User: The target is the chemotaxis protein CheW: MSELQIVVFSLNNDLCGADTLQIKQIIKYQEVTKMPQMPEFVDGVVNLRGNVVPIINLNKRFSLGDTEITKKTKVLISEVDGQFIGYIVNDVYELMKLEEEEIEVLPDILRQAGNKYLKSVGKKGEKIISILDLSSILDRNELQTLKS
The starting design is an 85-residue minibinder: SPEETRERYLKEYADTLDEKKKIFEKLKGQFNEKVREELEILLNGNEEVLEYAKGEKDPRISAVIAKSLMLALDTSFKEIVALNN

Structure prediction before any mutation:
Amino acid sequence: MSELQIVVFSLNNDLCGADTLQIKQIIKYQEVTKMPQMPEFVDGVVNLRGNVVPIINLNKRFSLGDTEITKKTKVLISEVDGQFIGYIVNDVYELMKLEEEEIEVLPDILRQAGNKYLKSVGKKGEKIISILDLSSILDRNELQTLKS
Amino acid sequence: SPEETRERYLKEYADTLDEKKKIFEKLKGQFNEKVREELEILLNGNEEVLEYAKGEKDPRISAVIAKSLMLALDTSFKEIVALNN
């Protein structure tokens, strides 16, 4: 297996990561425009250089409760099925490179049991990092809803 | 401690799974066939994941798996039930 480079961020005091290849851009939180009839975990949309980008509140998506928007709040911009999606995270810490030995890849049974979020677990020193698959956070129906 | 966190999250995961199984058994006659089938697959799969998490040697990784899969279970259960209206 090749090495993995991740962006390390916080989500409700948990240390998380995502493959840098899934992240087009990291921006500061911007006030969103609310959209009617969107799921509760969609905070709204922003206009990013002419693109309407839906902004997903990961704390709400994962039922972690409400967290405050602060000066540290960041948005990870990803492209999923040709559509830009923004994911709100509590803070972004660093880029980290993980070797094969530092990654525990989780078996397919976790995915078949409804696990759409946790791809693997990174181990670097004392840090344990939940590595998420940003392309799997929304299902096809949810992506289609956001497209409209 | 890592072991205490592991035991707490494993218990919370097991309790959540048990709660969802009880809801499913109590209400399964009200679900359409597709929803029942999807919930059965979800619940059985999570039984396997719980056992996997218990078998994980590193308590920190076990705790992460338990917490993450408990949240995924809760979200997935709600989503599938919503398909029934």
Where does it sit?

Model: Binder helices 2 and 3 cover a largely hydrophobic patch around target Leu106, Pro107, Leu110 and Ala113, extending onto strand residues Val121 and Ile128. All structures and outcomes here come from computation, with nothing measured in an experiment.

User: What does the first trial, Thr75→Val in helix 3, do?

Model: Predicted affinity is essentially unchanged, so the starting design remains the running best. Threonine grazes target Arg61 and Ser63, while the similarly sized valine grazes only Arg61. The hydroxyl seems to contribute little here.

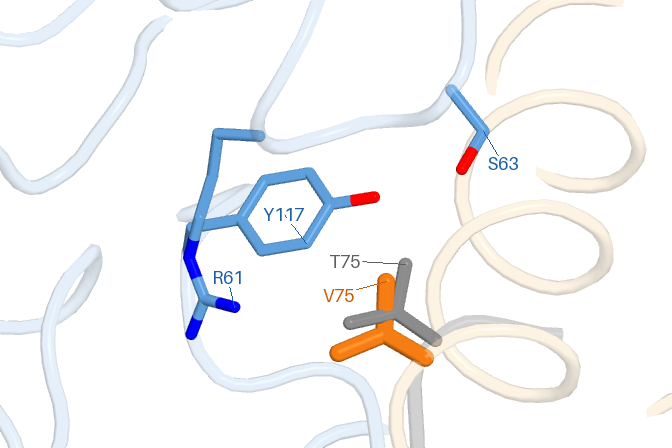
Thr75→Val near target Arg61, Ser63 and Tyr117, with the old side chain gray, the new one orange and target residues blue. In every panel, a dashed line is a polar contact in that particular model; some don't hold up in repeat predictions, and the text doesn't count them.

User: And Gln30→Arg in helix 1?

Model: The model finds it about as likely to bind, and it is not kept. Neither side chain makes lasting contact with CheW, so the added charge has no evident partner there.

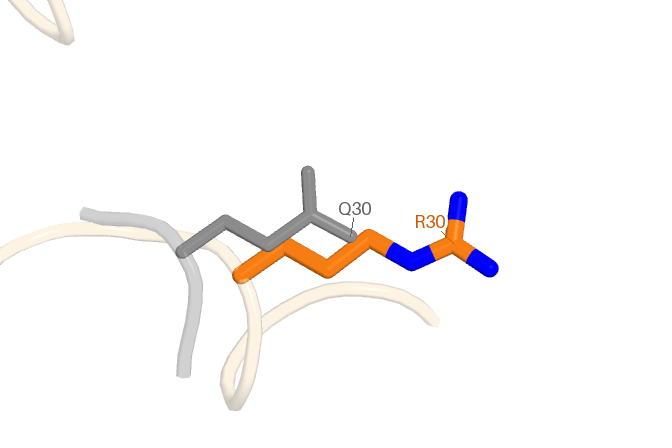
Gln30→Arg, with no target residue close enough to draw.

User: What about Gly45→Ala in helix 2?

Model: Predicted affinity is much higher, and this becomes the running best. Glycine only brushes target Ala113, whereas alanine nestles against Ile109, Gln112 and Ala113. Its methyl group probably fills a small gap, and alanine also generally favors a helix more than glycine does.

Elsewhere, binder Ala72 gains contact with target Gly114, while binder Leu71 loses its packing against target Leu64 and binder Glu79 loses its salt bridge to target Arg61.

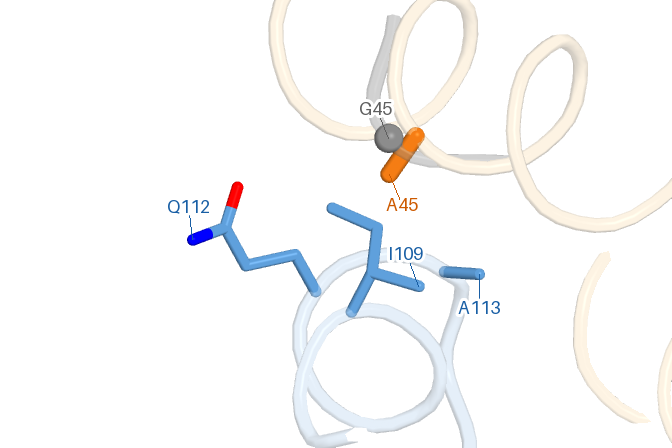
Gly45→Ala with target Ile109, Gln112 and Ala113.

User: How does Leu42→Asp fare, a turn earlier in that helix?

Model: It is expected to be a much weaker binder and is dropped. Leucine rests against target Ala113, which aspartate hardly reaches. Binder Asn46 also loses its hydrogen bond to the backbone of target Ala113, and binder Ala72 loses its contact with target Gly114. A short, charged side chain likely makes a poor cover for this nonpolar spot.

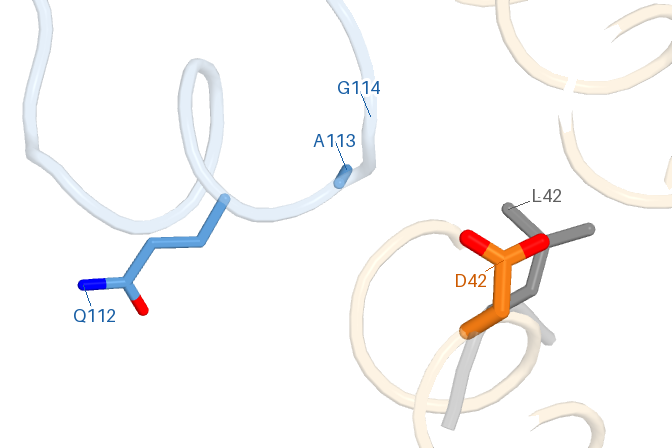
Leu42→Asp with target Gln112, Ala113 and Gly114.

User: What happens with Asp58→Gln, in the loop before helix 3?

Model: By the model, binding is far less likely, so Asp58 stays. The aspartate only skims target Lys123, and the variant cannot be placed reliably on CheW, so contacts do not explain the size of the drop. Aspartate might stabilize the start of helix 3 or complement the lysine's charge, but both are conjecture.

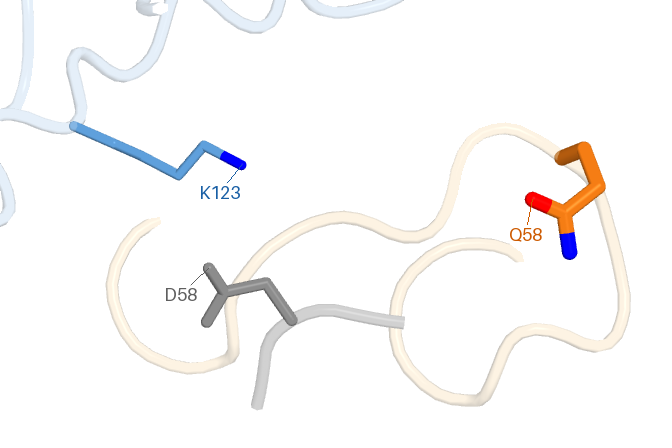
Asp58→Gln laid onto the earlier design's pose, with target Lys123.

User: And Ala45→Ser, back in helix 2?

Model: Predicted affinity is lower, and alanine is retained. Serine still touches target Gln112 and Ala113 and adds a hydrogen bond to Gln112, but gives up the packing against Ile109. That suggests nonpolar contact is worth more here than the new polar bond.

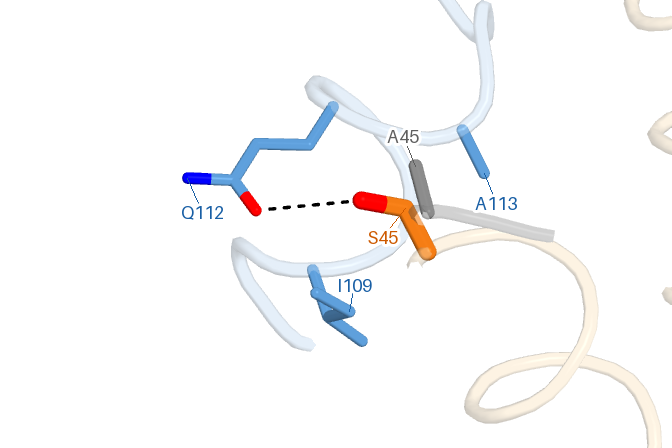
Ala45→Ser with target Ile109, Gln112 and Ala113.

User: What does Ala72→Leu do in helix 3?

Model: A much weaker binder is expected, so the running best stands. Alanine lies against target Gly114, and leucine reaches Asn115 and Tyr117 as well. The extra contacts do not account for the loss. Possibly the helix lies so close to this target loop that a bulky side chain disturbs the fit.

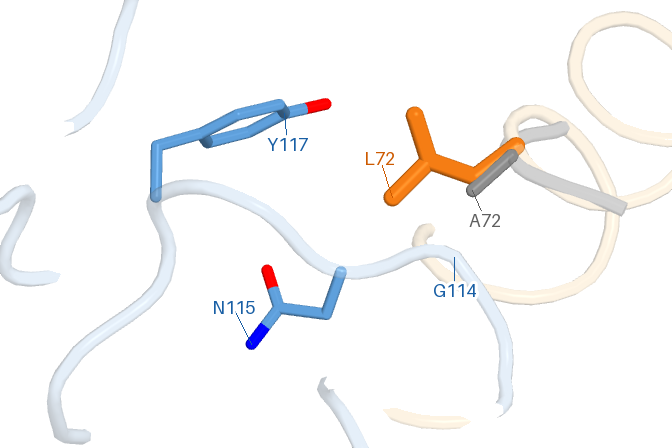
Ala72→Leu with target Gly114, Asn115 and Tyr117.

User: How about Asn46→Trp in helix 2?

Model: Predicted affinity is far lower, and the mutation is discarded. Like asparagine, tryptophan touches target Ala113 and hydrogen-bonds to its backbone, so the contacts offer no explanation. The large ring may be hard to accommodate while making that bond.

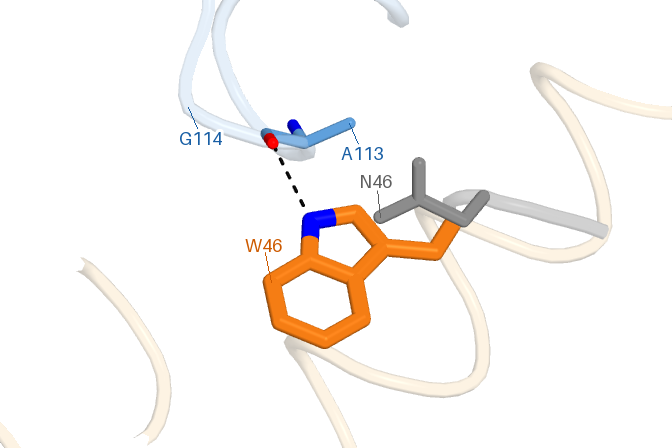
Asn46→Trp with target Ala113 and Gly114.

User: And Ile41→Tyr, also in helix 2?

Model: It comes out level with the running best in predicted affinity and is not adopted. Isoleucine just brushes target Gln112, while tyrosine leans on it and forms a hydrogen bond. At the rim of an interface, such a bond may merely replace one with water.

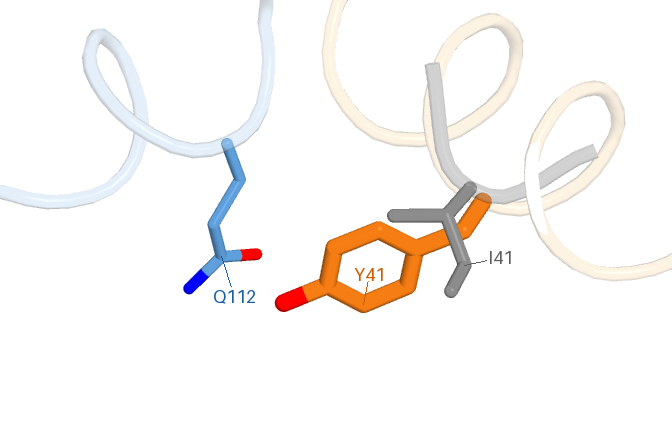
Ile41→Tyr with target Gln112.

User: What about Ile41→His?

Model: Expected binding strength is again about the same, so Ile41 remains. Histidine loses even the light touch on target Gln112 and has no persistent partner. Taken with tyrosine, this suggests the position matters little to the interface.

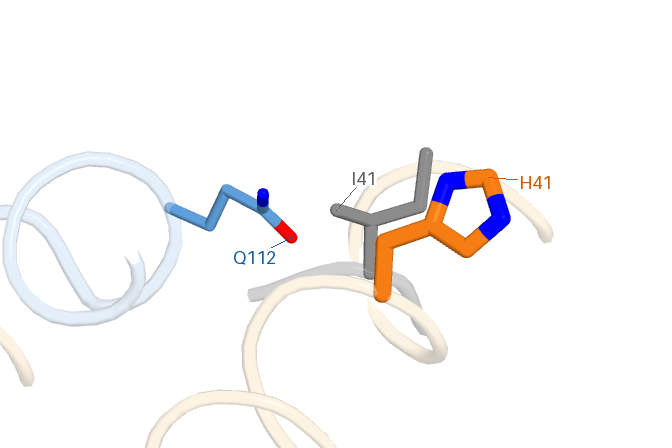
Ile41→His with target Gln112.

User: How does Tyr52→Thr do, further along helix 2?

Model: The design is less likely to bind, by the model, and tyrosine stays. In the running best, tyrosine lies against target Pro107 and hydrogen-bonds to Glu104. Threonine loses that bond and scarcely reaches the proline. Aromatic rings pair well with proline, and threonine is probably too short for either role.

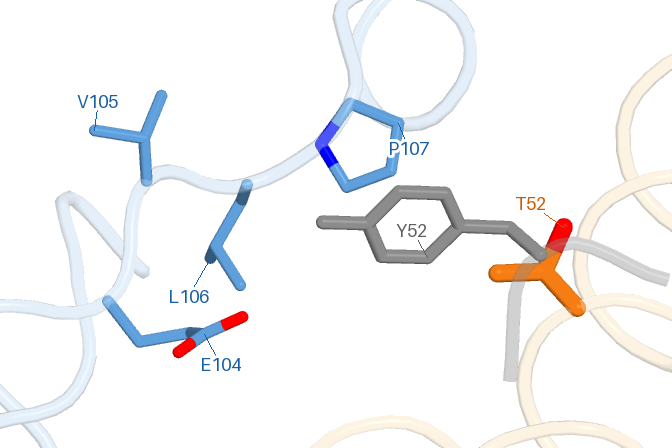
Tyr52→Thr with target Glu104, Val105, Leu106 and Pro107.

User: What comes of Asn46→Leu?

Model: This is expected to be a far weaker binder and is set aside. Leucine is close to asparagine in size and still touches target Ala113, but its side chain cannot hydrogen-bond to the backbone. Binder Val49 also loses contact with that alanine. The missing bond plausibly matters, although tryptophan shows that a bond alone is not enough.

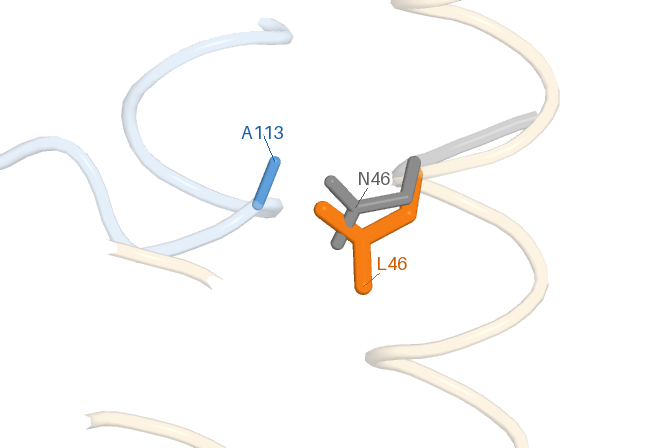
Asn46→Leu with target Ala113.

User: And Asn46→Lys?

Model: The model makes binding much less likely, so Asn46 is kept. No dependable bound arrangement emerges, leaving no new contacts to compare with asparagine's hold on target Ala113. Together, the replacements suggest that this position needs both compact size and a well-placed hydrogen-bond donor.

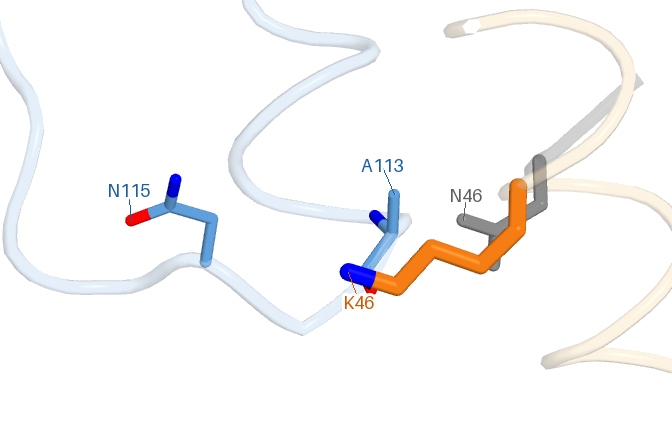
Asn46→Lys with target Ala113 and Asn115.

User: What does Leu71→Asp do in helix 3?

Model: Predicted affinity hardly moves, and the mutation is not carried forward. In the running best, leucine only grazes target Ser63 and Leu64, and aspartate grazes Leu64 alone. The same substitution is costly at binder position 42, probably because that leucine has real packing to lose.

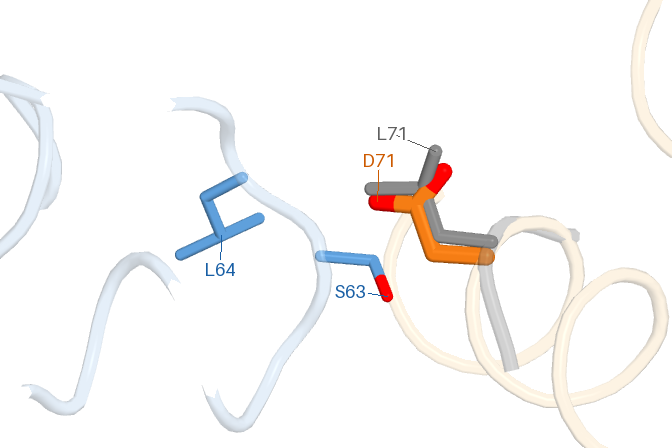
Leu71→Asp with target Ser63 and Leu64.

User: How about the binder's Val64→Met, in the same helix?

Model: It is expected to bind about equally well, so valine remains. Valine makes glancing contact with target Val121, Ile128 and Ser130, whereas the longer methionine settles against them. Binder Ser68 also gains a hydrogen bond to target Tyr117. The cost of ordering a flexible side chain may offset these gains.

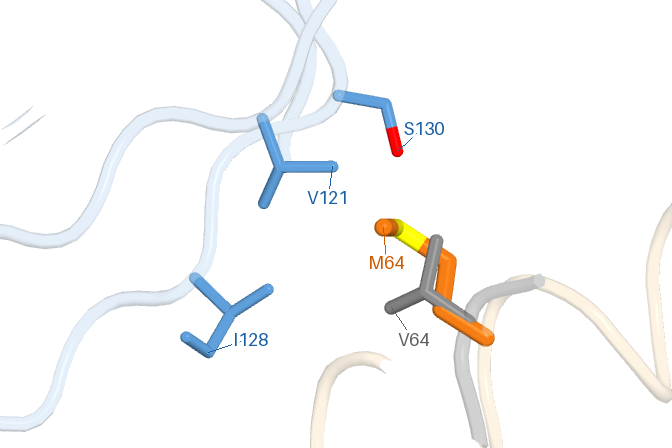
Val64→Met with target Val121, Ile128 and Ser130.

User: And Leu69→Thr, also in helix 3?

Model: Predicted affinity is higher, making this the running best. Leucine contacts target Leu110, Ala113 and Asn115. Threonine keeps only Asn115, but adds a hydrogen bond to it. That same target residue gains a hydrogen bond with binder Ser68 and packing from binder Ala72. A smaller, polar side chain seems to let helix 3 settle around the asparagine's amide.

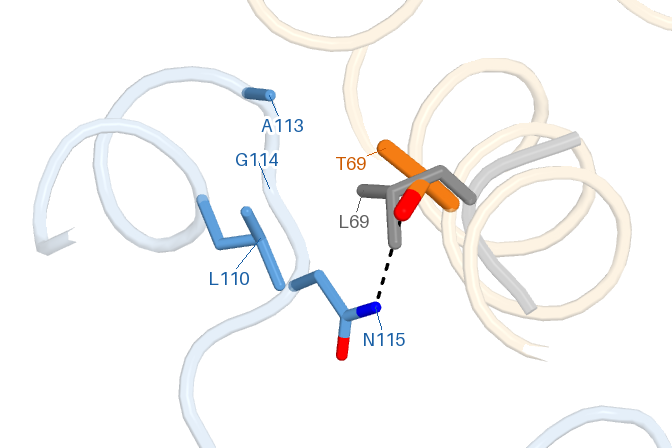
Leu69→Thr with target Leu110, Ala113, Gly114 and Asn115.

User: Which design is best overall?

Model: The one carrying Gly45→Ala + Leu69→Thr, with much higher predicted affinity than the start and a confidently modelled interface. Its sequence is: SPEETRERYLKEYADTLDEKKKIFEKLKGQFNEKVREELEILLNANEEVLEYAKGEKDPRISAVIAKSTMLALDTSFKEIVALNN

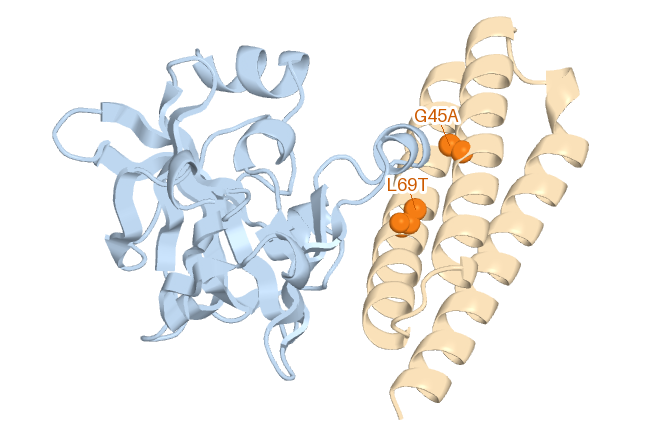
The final complex, with CheW pale blue, the binder pale orange and the side chains from Gly45→Ala + Leu69→Thr as orange spheres.

User: What does this target want from a binder?

Model: The predictions favor a close fit around the target stretch from Ile109 to Asn115. On binder helix 2, that means hydrophobic leucine at 42, small nonpolar alanine at 45, and asparagine at 46 to bond with the backbone of target Ala113. Tyrosine at 52 extends the contact to target Pro107. On helix 3, they favor small, polar threonine at 69 facing target Asn115 and alanine at 72 against target Gly114. Binder Asp58 is worth retaining, though its role is unclear. Binder Glu48, Val49, Arg60, Ile61, Ile65 and Ser68 also line the interface, but their preferences are untested.

The predictions argue against aspartate at binder position 42, serine or glycine at 45, replacing Asn46, shortening Tyr52 and adding bulk at 72. The mutations tried at 30, 41, 64, 71 and 75 make little difference, even where they add contacts. Predicted affinity depends more on matching side-chain size and polarity around target Ala113 and Asn115.